Student: The target is a PrcB C-terminal domain-containing protein from Micromonosporaceae.

Target sequence: MPFRTLFHGDTASSTTAGLFLIRTEDEWVREWEAWMRARRPTPAVPAVDWEAELVVVLTVGTRPASGYQVTIEQLAVRDHQLHVSAWEDRNGGAALDVITHPVHAVAMPLHDLGDDLYLVQRITTSKDD

Starting binder: DEEEERREAEAERQYEQFLSMNELIAENRDNLEPLREAIEEAYEDGELSELLAEFFREFLDMMEENRGKPNGTFTVSPYDEELDETYSITYIRR

Predicted structure:
């Protein structure tokens, strides 16, 4: 399904681990502020139309350098399952030896996912060879 | 080069197995117990890798451990080191 990127990068100061959904402005603002805690000026919270969209966040935890990137490739809803296909790679530019937290956050159309939700995920990792 | 193509084909086959089992989960949402036999049959027939069989066994065990609880969130995440694939299911009960 179509989705739009809200944030894609490794500069978050801290992240909640894994794959999760955000459904309200309060939740989104709290997460955004945690990611941008060290930024001055603090970037504005990206706009989301909560009556039409929900946010999908994919994080992979801590990396020892800049340039790691996690990217959502495909989203699909089937029954009470949200399927996320993604890959992680390292872009080929010069890297800083700093701790980073790669994130891809996207807005997707609202779906009724029910009370029992399955987040089904595949991440393919590109080795740096 | 031929080894890389073989690994990519194997990864694609394993992913198709992962998707197939998740289809069975969706079809049997109300009662997952029959999936235990389905997992073993698929594994014995070569239609499910050992890693995925262990993964879905663990997933069903976790579903059983969380049955009847008002809130349940758990994640099962195997990593296939040879194929560089991470699979995950996170179950959220609201």

Tutor: Every structure and binding effect we discuss is a computer prediction, not a measurement.

Student: What does Y15S+E23D+D84E+I89L do to the binder?

Tutor: Y15 hydrogen-bonds to target S85 and rests on R122, E23 forms a salt bridge with target R78, and D84 forms one with target K127. I89 only grazes the target. Predicted binding is much weaker, so the starting design remains the parent. No reliable pose emerges, though losing the tyrosine ring and resizing two acids could all contribute.

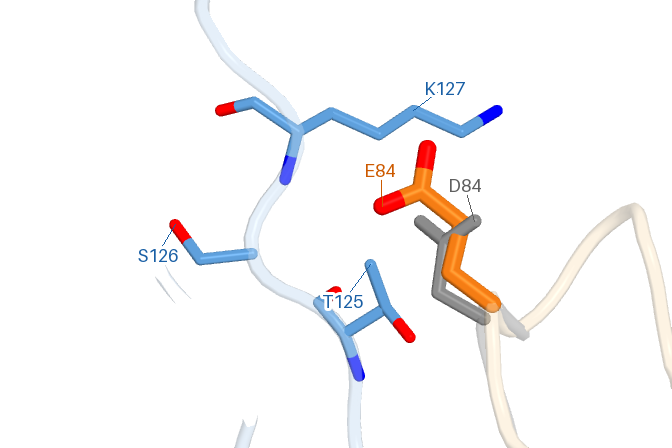
D84E near target T125, S126 and K127, overlaid on the parent's pose, with the old side chain gray, the new one orange and target residues blue. Each close-up shows one of several predicted models, with close polar atoms joined by dashes; the text counts only contacts that most of the models share.

Student: And L32A+E81R+R93K?

Tutor: L32 brushes target Y118, R93 brushes target D115 and D116, and E81 has no stable contact. Predicted affinity decreases sharply, and the parent stays. A32 loses touch with the target and binder Y15 loses its hydrogen bond, but these modest changes hardly explain the drop.

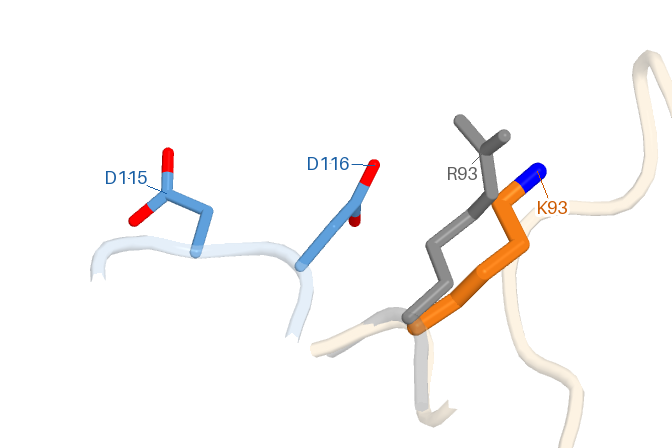
R93K beside target D115 and D116.

Student: What about L19A+R29V+L32I+E85Q?

Tutor: R29 hydrogen-bonds to target H80, while E85 pairs with target R122 and hydrogen-bonds to T124. Both leucines make only glancing contact. The modelled interaction gets far weaker, and the variant is dropped. Its placement is uncertain, but valine cannot replace arginine's hydrogen bond, nor glutamine the salt bridge.

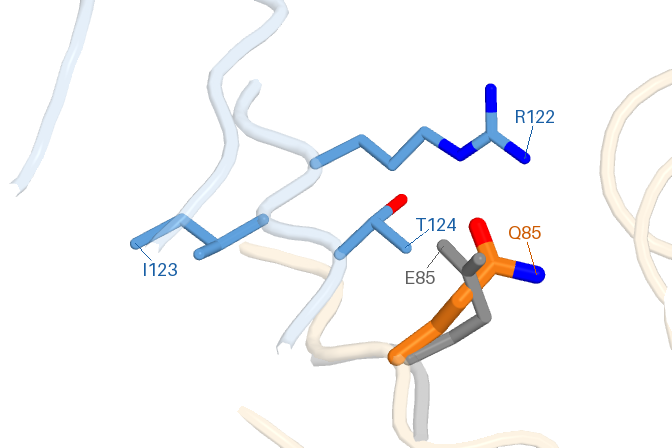
E85Q near target R122, I123 and T124, overlaid on the parent's pose.

Student: How does E23K+D84L+E85G+T86S fare?

Tutor: The three acids pair with target R78, K127 and R122, respectively, and T86 bonds backbone to backbone with target I123. This is predicted to impair binding severely, so we keep the parent. S86 retains its bond, but K23 and L84 lose contact and G85 scarcely reaches the target. Removing three salt bridges while putting flexible glycine in a strand probably loosens this end of the interface.

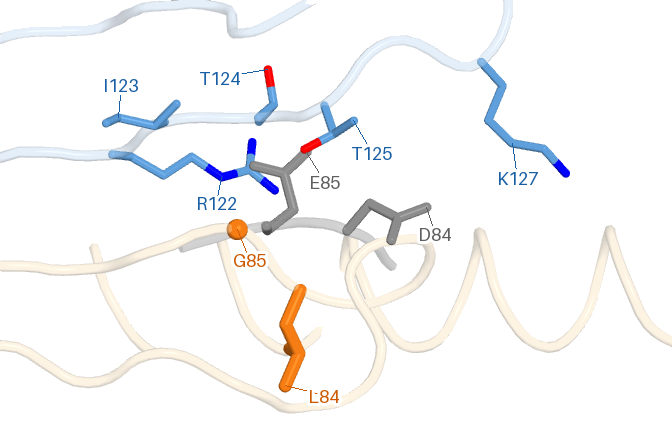
D84L+E85G with target R122, I123, T124, T125 and K127.

Student: What happens with E4R+N22M+G72T+S88A?

Tutor: N22, in the first helix, touches target V120 and makes a backbone hydrogen bond to Q81. S88 pairs with target Q121, while E4 and G72 lack steady contacts. Predicted binding is stronger, and this becomes the parent. M22 keeps the old contacts and also packs against target Q81 and H83, A88 preserves the pairing, and binder R93 gains a salt bridge to target D116. Methionine's flexible, nonpolar chain may fill that patch better, though its effect is not isolated.

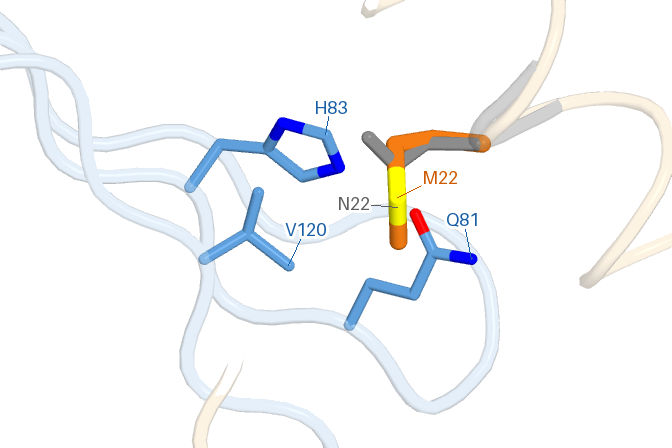
N22M among target Q81, H83 and V120.

Student: What comes of I25M+A26H+T90F?

Tutor: I25 lies against target Y118, A26 against target D79, and T90 shares backbone bonding with target L119. Predicted affinity falls steeply, leaving the parent in place. There is no dependable pose to inspect, but the new rings might crowd positions that held small residues.

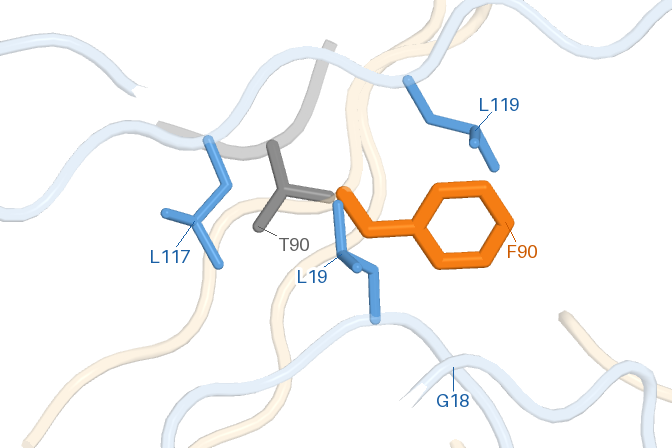
T90F near target G18, L19, L117 and L119.

Student: And A11R+D84N+A88T+R93I?

Tutor: A11 skims target R122, D84 and R93 form salt bridges with target K127 and D116, and A88 pairs with target Q121. The variant is predicted to weaken binding greatly and is discarded. Its pose is unresolved. Placing an arginine near target R122 might cause repulsion, but that is conjecture.

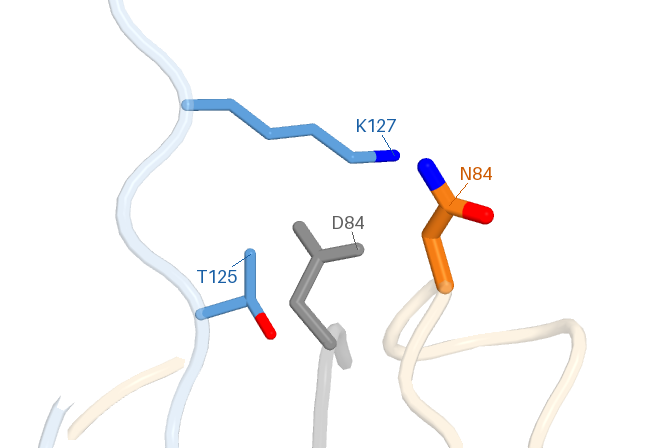
D84N beside target T125 and K127, overlaid on the parent's pose.

Student: What about D1S+T75R+D84N?

Tutor: D1 and T75 have no lasting contact. Besides its salt bridge, D84 makes a backbone bond with target T125. Predicted affinity increases, giving a new parent. R75 reaches from the binder's first strand to touch target G18 and hydrogen-bond to Q121, a plausible source of the gain. N84 keeps the backbone bond and packing without the salt bridge, so D84N alone is unlikely to explain the previous result.

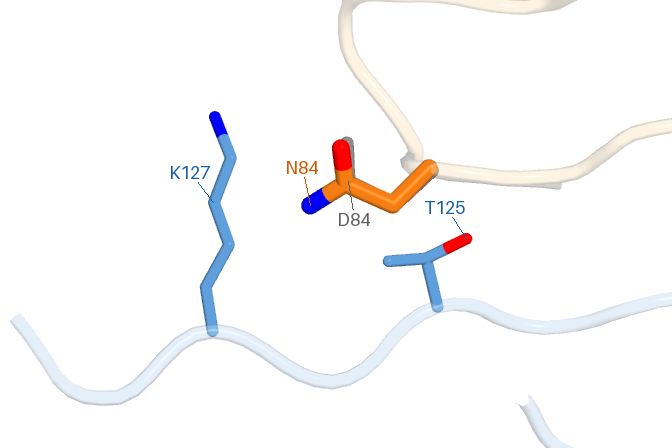
D84N next to target T125 and K127.

Student: How about Y15N+L19I+R29E+L32Y?

Tutor: Y15 and R29 hydrogen-bond to target S85 and H80, while the leucines lightly touch target H83 and Y118. The modelled interaction gets weaker, and the parent stands. N15 still meets target R122, but both hydrogen bonds disappear, and I19 and Y32 add little. Shortening two polar side chains and reversing a charge probably accounts for the loss.

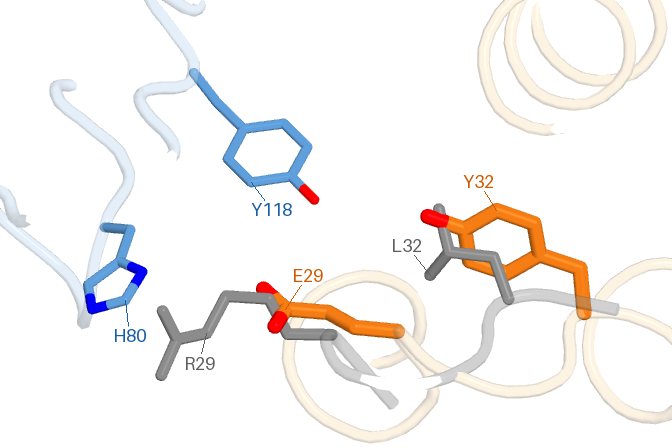
R29E+L32Y near target H80 and Y118.

Student: What does E12D+E85I+A88R+I89V do?

Tutor: E12 and E85 both form salt bridges with target R122. A88 pairs with target Q121, and I89 grazes target Y118 and L119. Predicted binding is about the same, so the parent is retained. The pose shifts: D12 keeps its bridge, I85 packs on target T124 without one, and V89 meets target V120. R88 adds contact with target I123 but approaches the positive R63. Gains and losses seem to cancel.

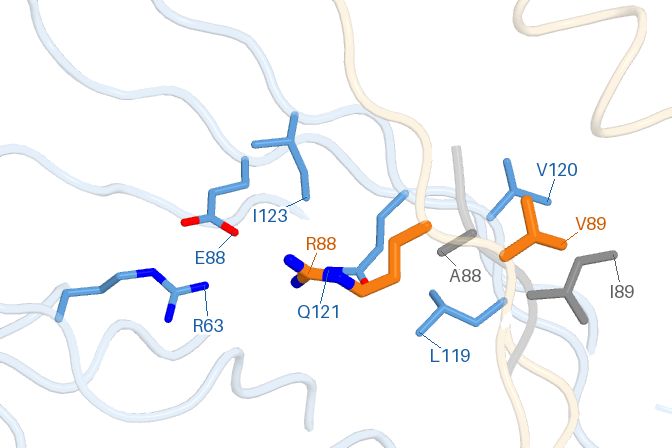
A88R+I89V with target R63, E88, L119, V120, Q121 and I123, the old binder overlaid on the new pose.

Student: And N84D+I89V+Y91H+I92L?

Tutor: N84 contacts target T125 and K127, and I89 is marginal. Y91 hydrogen-bonds to target D116 and packs against it and Y118, while I92 covers target L117 and L119. Predicted binding is far weaker, and nothing carries forward. D84 regains its salt bridge and V89 packs more, but H91 stops packing on target D116 and L92 on target L117. The smaller ring and differently branched chain may fit this end of the strand less well.

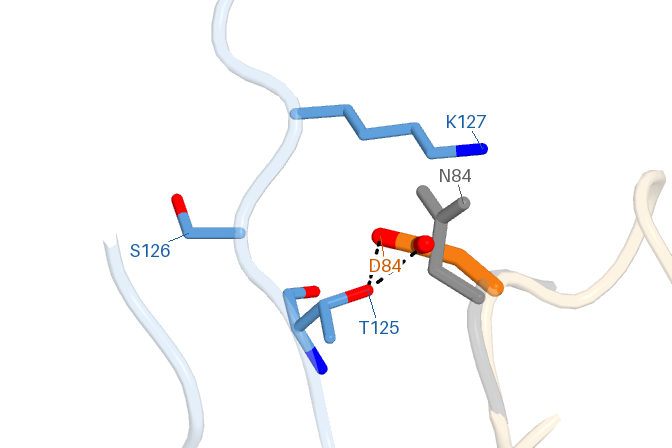
N84D alongside target T125, S126 and K127.

Student: What happens with I25T+L32E+R75Y+R93K?

Tutor: I25 packs against target Y118, which L32 only skims. R75 contacts target G18 and Q121, and R93 pairs with target D116. This is predicted to impair binding, so the parent holds. T25 and K93 keep their contacts, but E32 and Y75 have none, and binder R29 loses its hydrogen bond. Tyrosine apparently cannot reproduce arginine's flexible reach, which may be part of the cost.

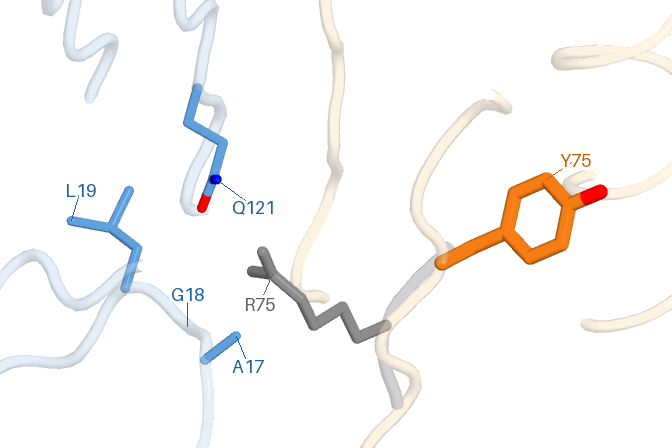
R75Y near target A17, G18, L19 and Q121.

Student: What about Y15R+F18G+Y87L+T90S?

Tutor: Y15 and Y87 lie against target R122, F18 against target V120, and T90 against target L119. Predicted affinity decreases drastically, and the variant is set aside. No trustworthy pose results. Removing three aromatic rings likely strips away packing, and glycine may destabilize the helix.

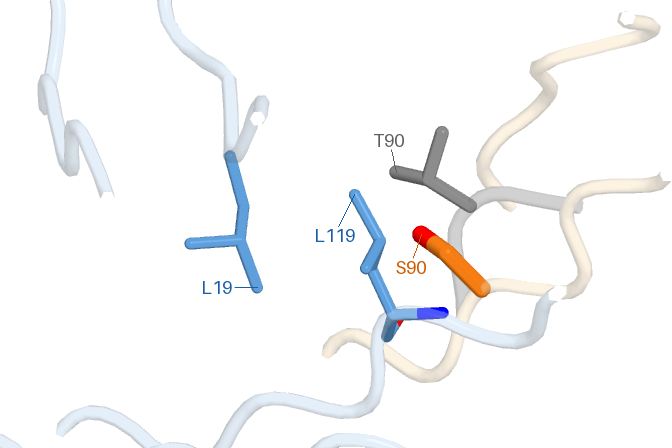
T90S near target L19 and L119, overlaid on the parent's pose.

Student: How does E12W+F18N+I25W fare?

Tutor: All three sit in the first helix, with E12 pairing with target R122, F18 covering target V120 and I25 meeting target Y118. The modelled interaction gets much weaker, so the parent is unchanged. With the pose uncertain, I can only suggest that asparagine suits a nonpolar patch poorly and the tryptophans are too bulky.

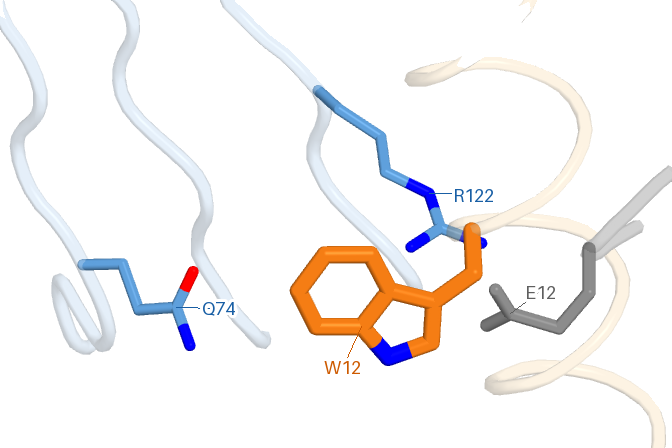
E12W near target Q74 and R122, overlaid on the parent's pose.

Student: And A26G+L32N+T73R+P78A?

Tutor: A26 brushes target D79 and Q81, L32 brushes target Y118, and T73 and P78 have no stable contacts. This is predicted to strengthen binding, and it becomes the parent. R73 hydrogen-bonds to the backbone of target L19 and packs against F20. Binder R29 replaces R93 as the partner of target D116 and, with binder I89, now packs on target Y118. Either group of contacts could help, while N32 and A78 make none.

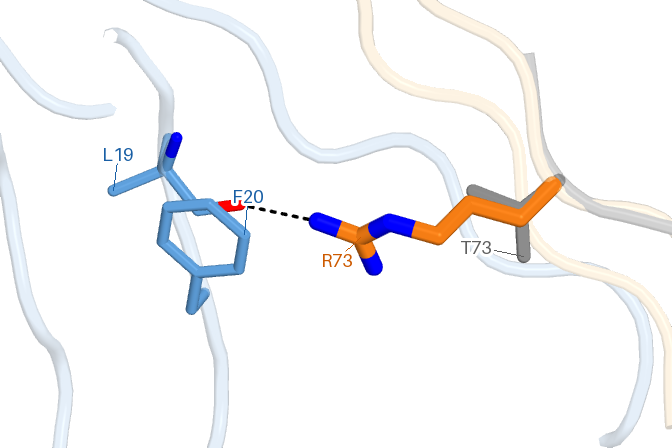
T73R beside target L19 and F20.

Student: What comes of F59E+R75T+I89Y+T90M?

Tutor: F59 and I89 pack against target Y118, R75 contacts target G18 and Q121, and T90 pairs with target L119. Predicted binding is much weaker, and we stay with the parent. M90 keeps the pairing, but E59 and T75 lose contact, Y89 barely reaches, and binder I25 leaves target Y118. A charge in place of phenylalanine probably disrupts the nonpolar cluster around that tyrosine.

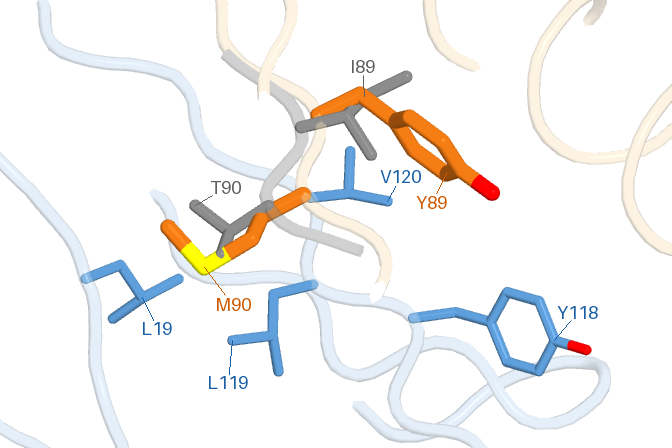
T90M+I89Y with target L19, Y118, L119 and V120.

Student: What does Y15H+R73E+N84G+T86S do?

Tutor: Y15 contacts target S85 and R122, R73 contacts target L19 and F20, and N84 and T86 pair with target T125 and I123. Predicted affinity is essentially unchanged, so the parent remains. H15 packs against target R122 and hydrogen-bonds to it, and G84 and S86 keep their backbone bonds. E73 loses contact, suggesting that R73 is dispensable or that H15 compensates.

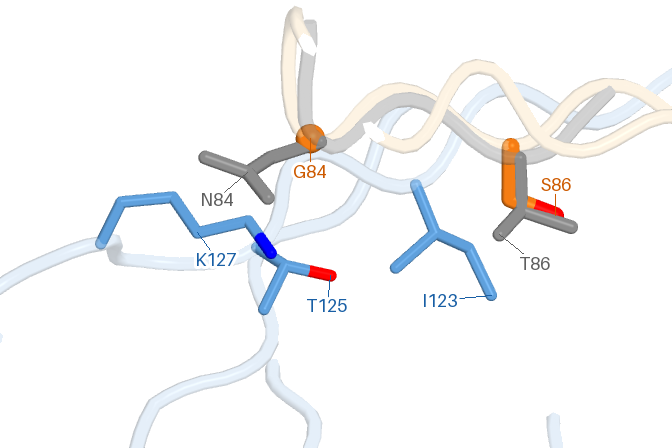
N84G+T86S near target I123, T125 and K127.

Student: Which design is best overall?

Tutor: The one carrying E4R+N22M+G72T+S88A, D1S+T75R+D84N and A26G+L32N+T73R+P78A. Its predicted binding is far stronger than the starting design's, and its interface is confidently modelled.

Final binder: SEERERREAEAERQYEQFLSMMELIGENRDNNEPLREAIEEAYEDGELSELLAEFFREFLDMMEENRGKPNTRFRVSAYDEELNETYAITYIRR

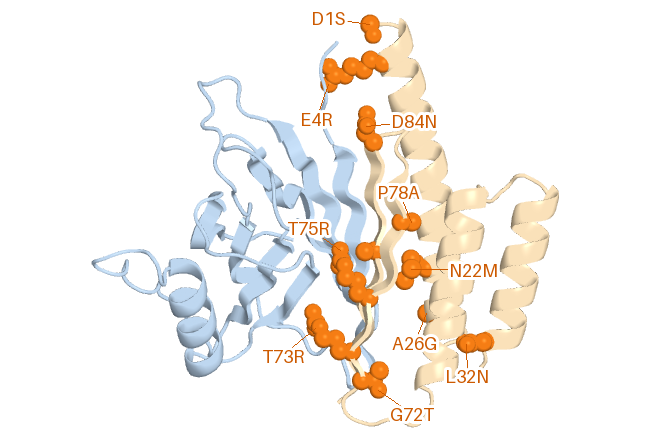
The final complex, with the target pale blue, the binder pale orange and side chains that differ from the start as orange spheres.

Student: So what does this target want from a binder?

Tutor: The predictions favor a strand whose positions 84, 86, 88, 90 and 92 pair by backbone with target T125, I123, Q121, L119 and L117. These bonds survive several side-chain changes, and position 84 needs no charge.

They also favor nonpolar cover, with binder F18 and M22 over target V120, and binder I25, F59, I89 and Y91 around target Y118. Target R122 suits rings at binder positions 15 and 87, with acids at 12 and 85, though the latter can be replaced. Arginines at binder positions 29 and 75 supply long-reaching polar contacts, while the case for one at 73 is less clear.

The predictions argue against stripping aromatic rings, putting charge into the nonpolar cluster, adding much bulk at binder positions 25, 26 or 90, or removing several salt bridges together. Since every variant combines mutations, each single-position preference remains an inference.